# Nanobody substitutions at the surface of a flavin mononucleotide-binding protein

Target, flavin mononucleotide-binding protein: MSTIADLELVKCTGLLTDNYVGHLAYIANNEPHVVPSTYFFDQDEKSILCFASNGHRINALRKCNTVSFQVDSIKSFRNWQSVQVHGTFQELTGDCAKLCLKRFAEGVQRTIDHENAERPHFLSHFSGKLQEAEMPVVYRIAVSKITGKSVRDFT

Starting nanobody (VHH): EVQLLESGGGLVQPGGSLRLSCAASGRTSSTAVMGWFRQAPGKGREFVATIRWSDGSTYYGDSVKGRFTISRDNSKNTAYLQMNSLRAEDTAVYYCAARPFSLFFLRSEILYDYWGQGTQVTVSS

Folding the sequences together gives this model.
């Protein structure tokens, strides 16, 4: 029998640490938007490091900084985990942005090195654009709450 | 700590070729990516080319794509920039740069920790 259960915090942070792509949810023009985003979970700073090009998304985040972030691991319909992070957008500038961007790049590299190449091909597209990008707008999600759900088939 | 030493600059006629070298000494973990930037008089630094140590992949600025080739000699910890079909607008000081992480934002000069002293390339008749 499979049941939906709360995912323990240690497993939530484990899922965040073991991945490098998730989904950012934000508000623009009184509508919810969800976009895929490469990220690094900085557990020591209780934050998710991200970046974006200047444009409508960043302008929206500057106007409404309440966000959520979602990461999952889906093996089958009877075996999955999903984590939701609630937090606030904080834009980084200067030396802080440089340091955080370095931590992001190094952290994602470590995650890729420890994970196999089974990630979906659309993740490669995002990574390729990131490799060629010039300096983006660097930001973090200051984490306020982490919750998770899972399903496992034990029958 | 890494030190970068450029060589190979000089004066060349339009249409000519030069090969720049950048020898890295010190900690090899600090040269996961090596590349070249250039600065013409009165302008900011411009991304030219970069090479990743781990897989040899290369990336080029739009203004040099097809004319310049970056390469690396693993045994000598040295990066090379072969510059062909040189034009007057290629005149600049060329800087070698290196950084310790392999992924992301390869064009962004702020993420390169180590810089050479620069070598002058002048394209003039």
């Amino acid at each position: 029998m499979s049941t939906i259960a709360d995912l323990e915090l240690v497993k939530c942070t484990g899922l965040l640490t073991d991945n490098y792509v998730g989904h950012l949810a934000y508000i623009a023009n009184n509508e919810p938007h969800v976009v895929p985003s490469t990220y690094f979970f900085d557990q020591d700073e209780k934050s998710i490091l991200c970046f974006a090009s200047n444009g409508h998304r960043i302008n929206a985040l500057r106007k409404c900084n309440t966000v959520s972030f979602q990461v999952d691991s889906i093996k089958s319909f009877r075996n999955w985990q999903s984590v939701q992070v609630h937090g606030t957008f904080q834009e980084l500038t200067g030396d802080c942005a440089k340091l955080c961007l370095k931590r992001f790049a190094e952290g994602v590299q470590r995650t890729i090195d420890h994970e196999n190449a089974e990630r979906p091909h659309f993740l490669s597209h995002f990574s390729g654009k990131l490799q060629e990008a010039e300096m983006p707008v660097v930001y973090r999600i200051a984490v306020s709450k982490i919750t998770g759900k899972s399903v496992r088939d034990f029958t | 700590e890494v030190q970068l030493l450029e060589s190979g600059g000089g004066l060349v006629q339009p249409g000519g070729s030069l090969r720049l070298s950048c020898a890295a000494s010190g900690r090899t973990s600090s040269t996961a990516v090596m590349g070249w930037f250039r600065q013409a008089p009165g302008k900011g630094r411009e991304f030219v080319a970069t090479i990743r140590w781990s897989d040899g992949s290369t990336y080029y600025g739009d203004s040099v794509k097809g004319r310049f080739t970056i390469s690396r000699d693993n045994s000598k910890n040295t990066a090379y920039l072969q510059m062909n079909s040189l034009r007057a607008e290629d005149t600049a000081v060329y800087y070698c740069a290196a950084r310790p992480f392999s992924l992301f934002f390869l064009r962004s000069e702020i993420l390169y920790d180590y810089w050479g002293q620069g070598t002058q390339v002048t394209v003039s008749s």

The target site combines a helical face running from Lys98 to Asp113, a hydrophobic patch around Phe51, Leu101 and Phe104, and a loop spanning Leu130 to Pro136. The starting binder meets it mainly through CDR3, with CDR2 beside the loop.

All structures here are predicted, and the binding outcomes are computed from their interfaces rather than measured. Numbering is sequential along each chain and follows no antibody scheme. Substitutions are always in the binder, and each variant is built on and compared with the baseline, the best design so far.

## CDR3 and its neighbors along the helical face

F101Y+F105V+I110F alters binder Phe101, which lies on target Lys102, Ala105 and Glu106; Phe105, which sits between the hydrophobic patch and the loop; and Ile110, which meets target Lys98 and Met135. The variant is predicted to destabilize the complex. No reliable pose emerges, so an underfilled patch beneath the smaller valine is only a possibility.

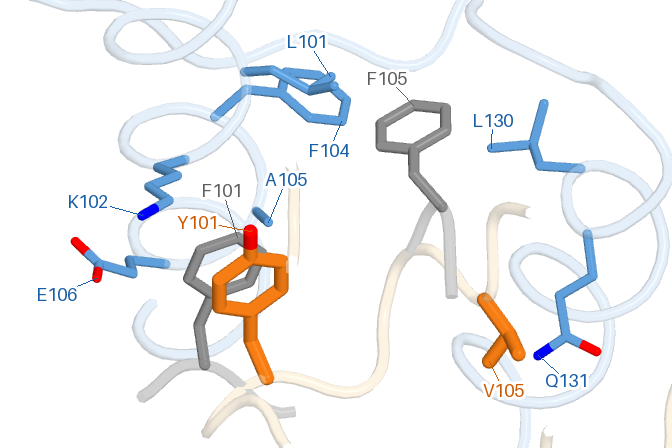
F105V and F101Y near target Leu101, Lys102 and Leu130, with old side chains gray, new ones orange and target residues blue. These views use one predicted model apiece and draw its polar contacts as dashes; only those that persist from model to model count as bonds in the text.

In Y59I+S102D+L103F, binder Tyr59 starts with a hydrogen bond to target Gln131, while Ser102 grazes target Gln109 and Leu103 rests against it. A less stable complex is predicted. Isoleucine cannot supply tyrosine's hydrogen bond, but the binder's placement is too uncertain to establish a cause.

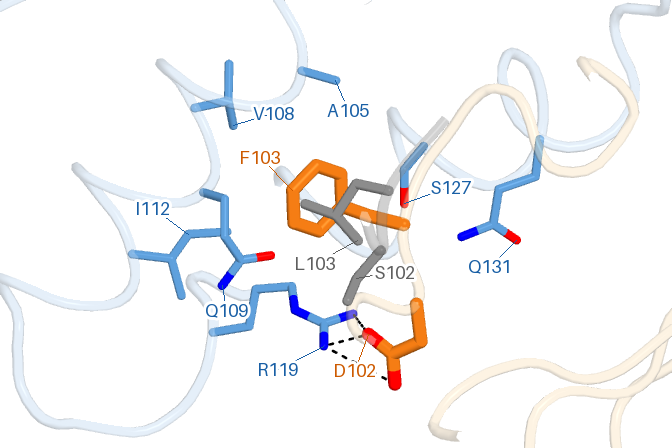
L103F and S102D near target Val108, Gln109 and Ile112.

L103F+L111A enlarges the binder leucine on target Gln109 and trims the one on target Leu101 and Lys102. This pair is also predicted to destabilize the complex. Alanine may leave the helix poorly covered, though there is no trustworthy pose to confirm it.

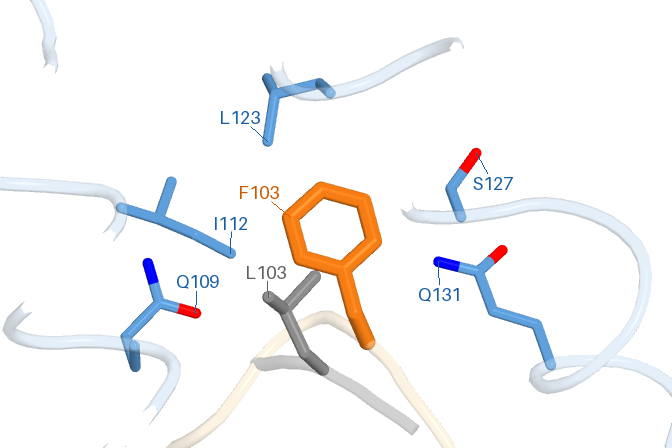
L103F beside target Gln109, Ile112 and Leu123.

A32R+F101Y changes CDR1's Ala32, which has no steady contact, and adds a hydroxyl to the ring on target Lys102, Ala105 and Glu106. It is predicted to stabilize the complex and becomes the baseline. Binder Arg32 lies against target Gln109 and forms a salt bridge with target Asp113, while Tyr101 keeps the ring's packing and hydrogen-bonds to target Glu106. Both plausibly help by giving acidic helix residues a partner, although their contributions cannot be separated.

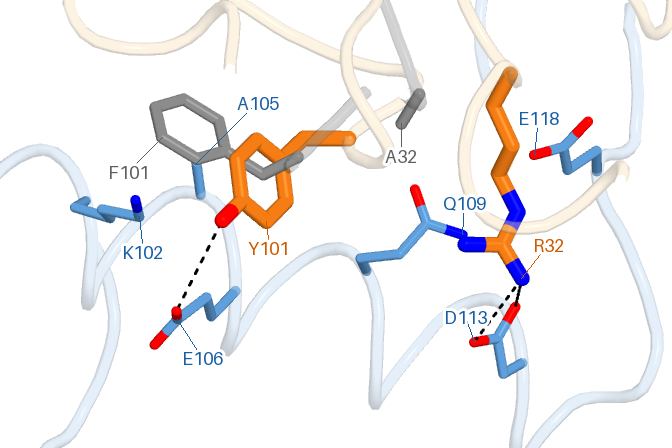
F101Y and A32R with target Lys102, Glu106, Gln109 and Asp113.

## Between the helices and the target loop

On this baseline, binder Leu103 contacts target Val108, Ile112 and Leu123, and Arg107 lies along target Glu132 and Glu134. L103M+R107N is predicted to destabilize the complex. The binder shifts, with methionine reaching target Phe104 and Ala105 and asparagine only brushing Gln131. Removing a long, positive side chain from the acidic loop may be the cost.

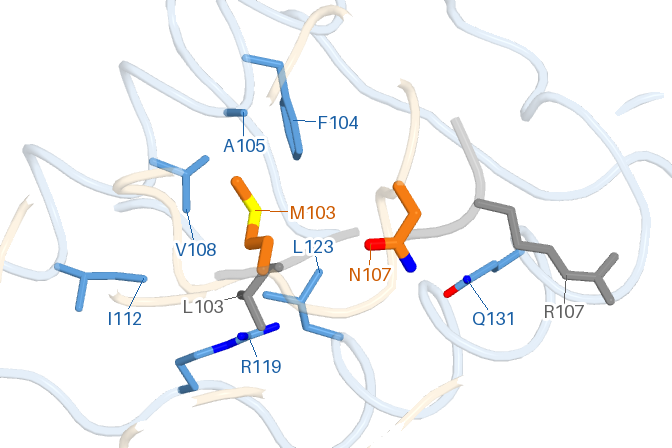
L103M and R107N among target Phe104, Ala105, Leu123 and Gln131.

L103T+F105L replaces the same leucine along with binder Phe105, which touches target Phe51, Leu101, Phe104, Ala133 and Pro136. Predicted stability falls. In a shifted pose, threonine makes only glancing contact, and Leu105 meets just target Leu101 and Leu130, without the former backbone hydrogen bond to Leu130. The smaller side chains probably bury less hydrophobic surface.

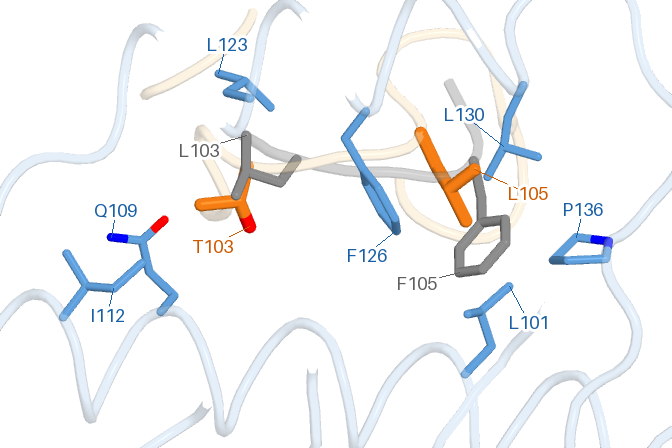
F105L and L103T with target Leu101, Ile112, Leu130 and Pro136.

R107G+I110L removes the arginine beside target Glu132 and Glu134 and reshapes the isoleucine on target Lys98 and Leu101. The prediction is a destabilized complex. Glycine scarcely reaches the loop, and Leu110 trades target Leu101 for Asp95. Lost packing and a more flexible backbone could both contribute.

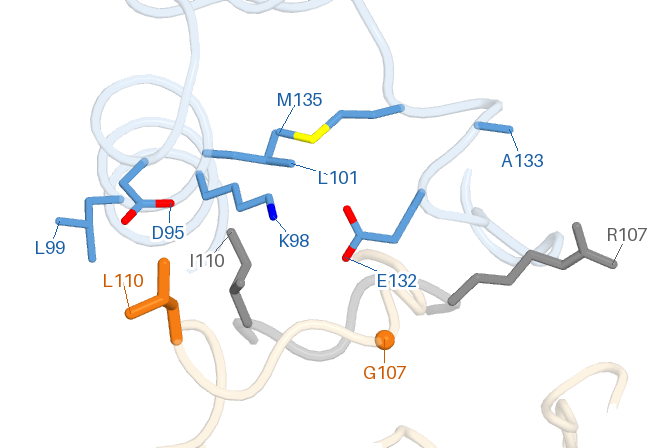
I110L and R107G near target Asp95, Lys98, Leu101 and Glu132.

V33A+S108L+I110F involves binder Val33, with no steady contact; Ser108, on target Glu134; and Ile110, on target Lys98 and Leu101. Together the substitutions are predicted to stabilize the complex, and all are carried forward. Leu108 and Phe110 keep those partners and both reach target Met135, while binder Phe104 gains target Thr38 and Phe51. Hydrophobic cover around the methionine seems to outweigh the loss of some CDR2 contacts. The earlier setback with I110F may therefore reflect its companions or its baseline.

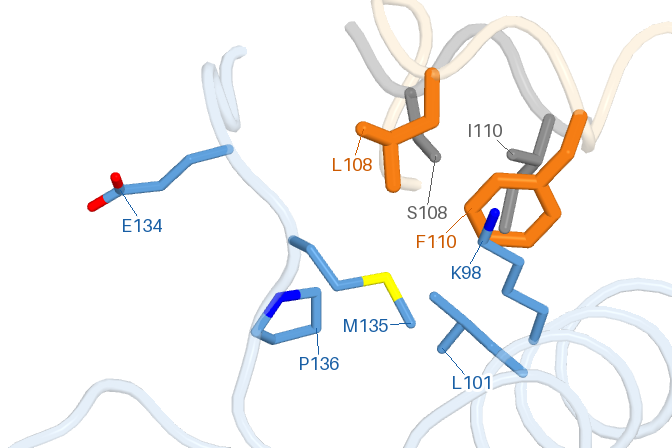
I110F and S108L around target Lys98, Leu101, Glu134 and Met135.

L106P+D113L changes binder Leu106, on target Leu130, and binder Asp113, which forms a salt bridge with target Lys102 but sits near the like-charged Glu106. The variant is predicted to destabilize the complex. The pose moves, proline meets target Gln131, and Leu113 hardly contacts Lys102. The salt bridge may be worth more than relief from the repulsion.

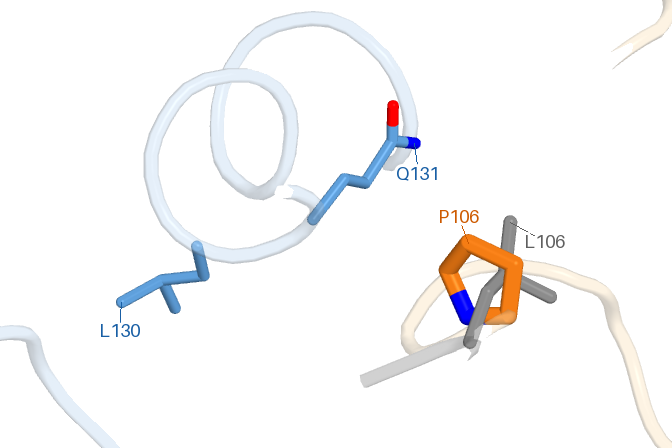
L106P beside target Leu130 and Gln131.

T31I+L106Y replaces binder Thr31, which lacks a steady partner, and the leucine on target Leu130. Predicted stability is essentially unchanged, and the baseline stays. Neither new side chain holds a contact, suggesting that Leu106's packing contributes little.

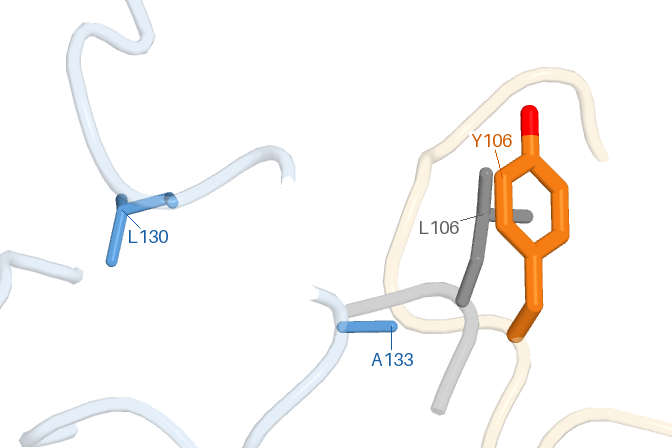
L106Y with target Leu130 and Ala133.

## The hydrophobic patch and its rim

Binder Phe104 now sits among target Thr38, Phe51, Phe104, Val108 and Phe126, and Arg107 lies on target Glu132 and Ala133. F104W+R107L is predicted to destabilize the complex strongly. Tryptophan contacts target Phe51, Phe104 and Leu130, leucine keeps only Glu132, and binder Phe105 loses target Leu101 and Pro136. The larger ring may disturb its neighbor, compounding the loss of arginine.

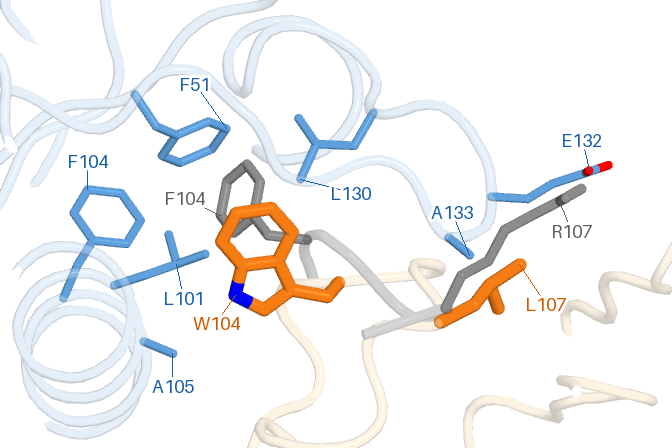
F104W and R107L with target Phe51, Phe104, Leu130 and Glu132.

R32N+R52A+F104Y alters that same binder ring, the arginine paired with target Asp113, and Arg52, which skims target Ser127 and Leu130. The modelled complex is less stable. Asn32 loses the salt bridge, Ala52 has no steady contact, and Tyr104 keeps target Phe51, Phe104 and Val108 but not Thr38 or Phe126. Either the missing charge pair or a hydroxyl in nonpolar surroundings could be responsible.

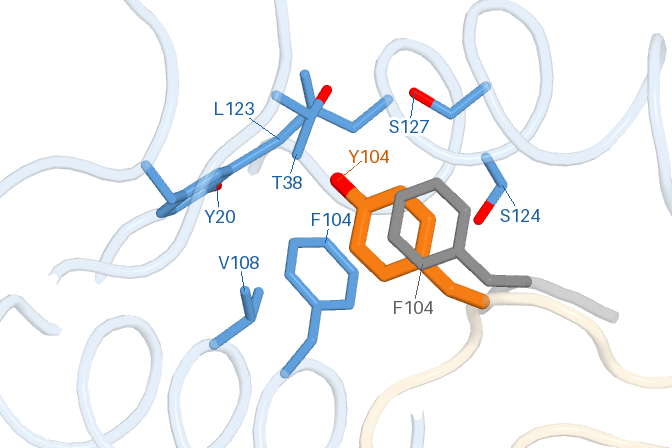
F104Y near target Thr38, Phe104 and Val108.

R99N+L106P changes binder Arg99, which has no steady target contact, and Leu106, on target Leu130. The pair is predicted to stabilize the complex and becomes the baseline. The binder resettles, with Pro106 on target Glu132 and Leu103 entering the patch at target Phe51, Leu101 and Phe104. Proline may favor a CDR3 shape that buries this leucine. However, L106P fares differently alongside D113L, and the contacts do not explain Asn99's role, so the credit belongs to the pair.

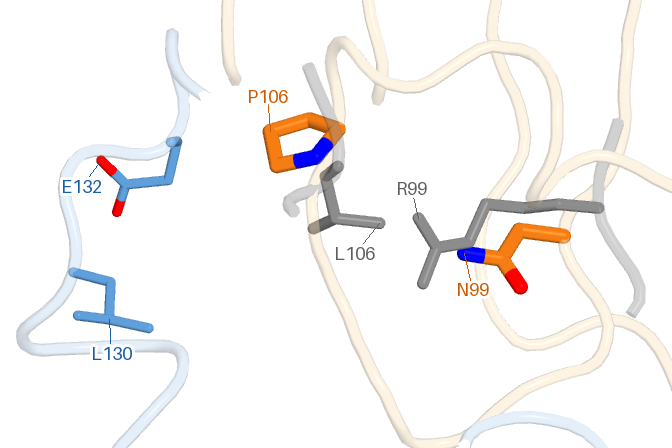
L106P and R99N with target Leu130 and Glu132.

## Across the CDR3 footprint

R107W+F110W replaces binder Arg107, on target Glu132 and Ala133, and Phe110, on target Lys98, Leu101, Lys102 and Met135. A large destabilization is predicted. Trp107 gains a hydrogen bond to the backbone of target Glu134, but Trp110 loses Lys102, and binder Leu103 leaves target Phe51 and Leu101. The added bulk appears to pry CDR3 away from the patch.

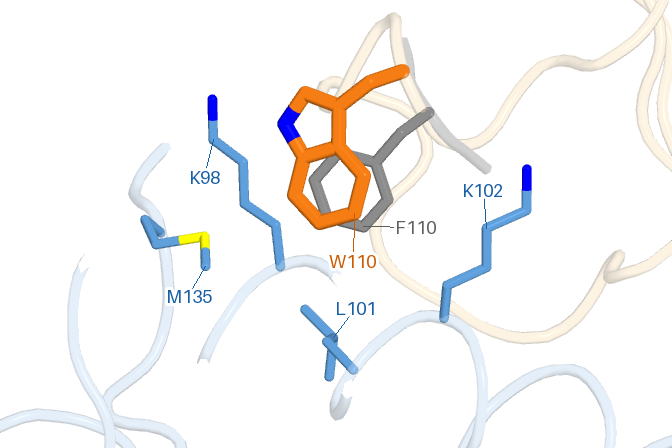
F110W against target Lys98, Leu101, Lys102 and Met135.

In S102G+F104H+R107P, binder Ser102 starts out hydrogen-bonded to target Gln109 through backbone and side chain, Phe104 now only grazes target Ser127, and Arg107 lies on the loop. This variant is predicted to destabilize the complex severely. Glycine and proline retain faint contacts, histidine has no steady one, and binder Leu103 and Phe105 both lose target Phe51 as the pose shifts. Lost hydrogen bonds and altered backbone preferences probably unseat CDR3.

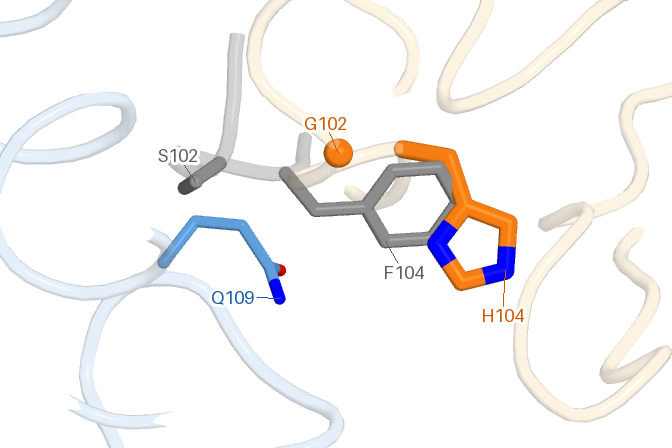
S102G and F104H near target Gln109, with the old binder laid onto the new pose.

Y101F+L103F+F105I changes the binder's tyrosine on the helical face and its two residues on target Phe51 and Leu101. The complex is predicted to lose stability. Phe101 keeps its packing and Phe103 adds target Leu123, but Ile105 retains only target Leu130 and Pro136. As with valine and leucine at 105, an aliphatic side chain seems unable to replace the ring.

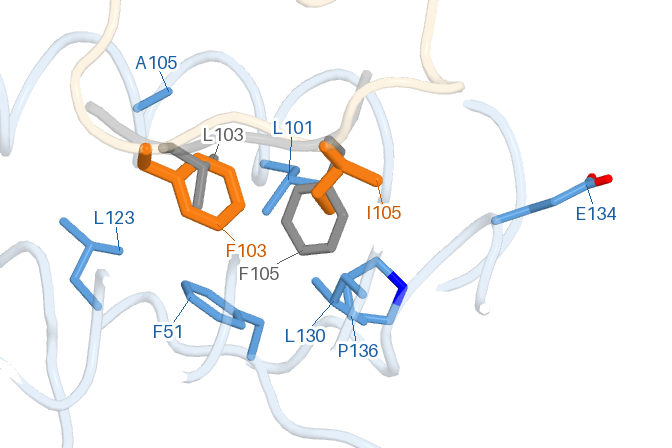
L103F and F105I among target Phe51, Leu101, Leu123 and Pro136.

R107Y+F110W revisits the arginine on target Glu132 and Ala133 and the phenylalanine between the helix and target Met135. It is predicted to destabilize the complex sharply. Tyr107 hydrogen-bonds to the backbone of target Glu134, yet Trp110 again loses Lys102, and binder Leu103 again withdraws from target Phe51 and Leu101. The repetition points toward tryptophan at 110, although both variants also remove Arg107.

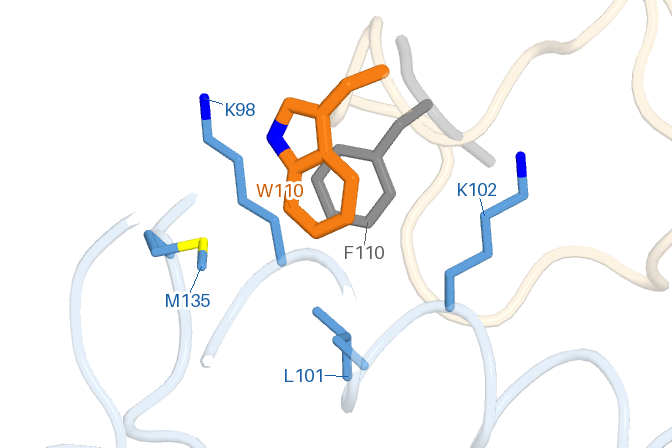
F110W beside target Lys98, Leu101, Lys102 and Met135.

Y59K+L111K puts lysines in place of binder Tyr59, on target Glu132, and Leu111, on target Lys102. Predicted stability drops steeply. Lys59 meets target Gln131 and Lys111 stays against Lys102, while binder Tyr101 loses much of its helix packing in a shifted pose. Repulsion between binder Lys111 and target Lys102 is a plausible cause.

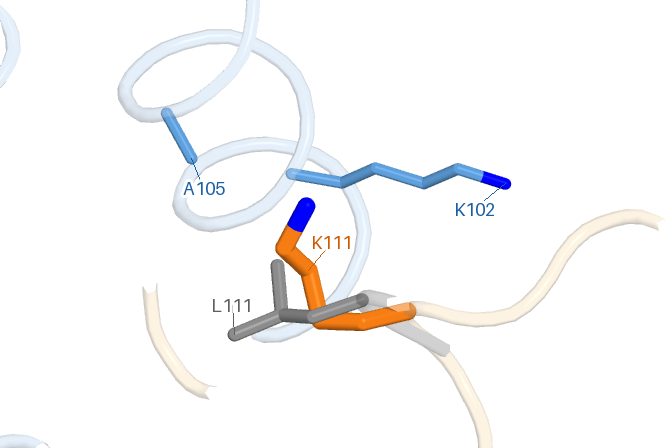
L111K next to target Lys102 and Ala105.

## The whole interface

The best design carries A32R+V33A+R99N+F101Y+L106P+S108L+I110F. Its interface is confidently modelled, and the combined substitutions are predicted to stabilize the complex greatly relative to the start.

Final nanobody: EVQLLESGGGLVQPGGSLRLSCAASGRTSSTRAMGWFRQAPGKGREFVATIRWSDGSTYYGDSVKGRFTISRDNSKNTAYLQMNSLRAEDTAVYYCAANPYSLFFPRLEFLYDYWGQGTQVTVSS

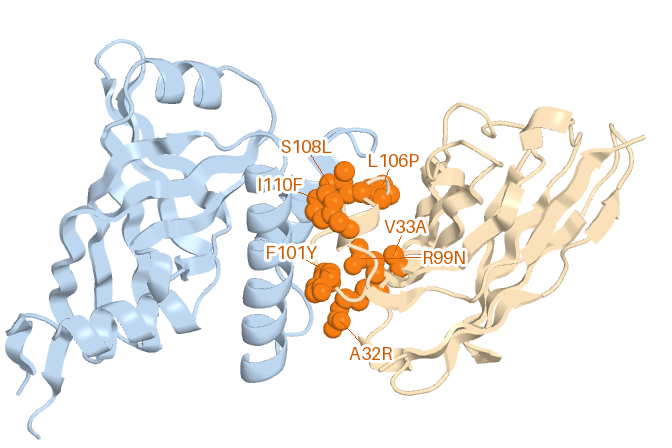
The final complex, with the target pale blue, the binder pale orange and side chains that differ from the start as orange spheres.

The predictions favor a closely fitted hydrophobic center: binder Leu103 and Phe105 on target Phe51 and Leu101, with Leu108 and Phe110 covering target Met135. Along the helix, they favor binder Tyr101 for packing, Ser102 for hydrogen bonds to target Gln109, and a nonpolar Leu111 beside target Lys102. Complementary charges line the edges, with binder Arg32 at target Asp113, binder Asp113 at target Lys102, and binder Arg107 along the acidic loop. Pro106 is favored together with Asn99, perhaps for shaping CDR3.

Because the substitutions come in groups, each positional preference is an inference. The predictions disfavor variants that shrink the ring at binder position 105, put tryptophan at 104 or 110, replace Arg107, break either salt bridge, or set a positive charge against target Lys102.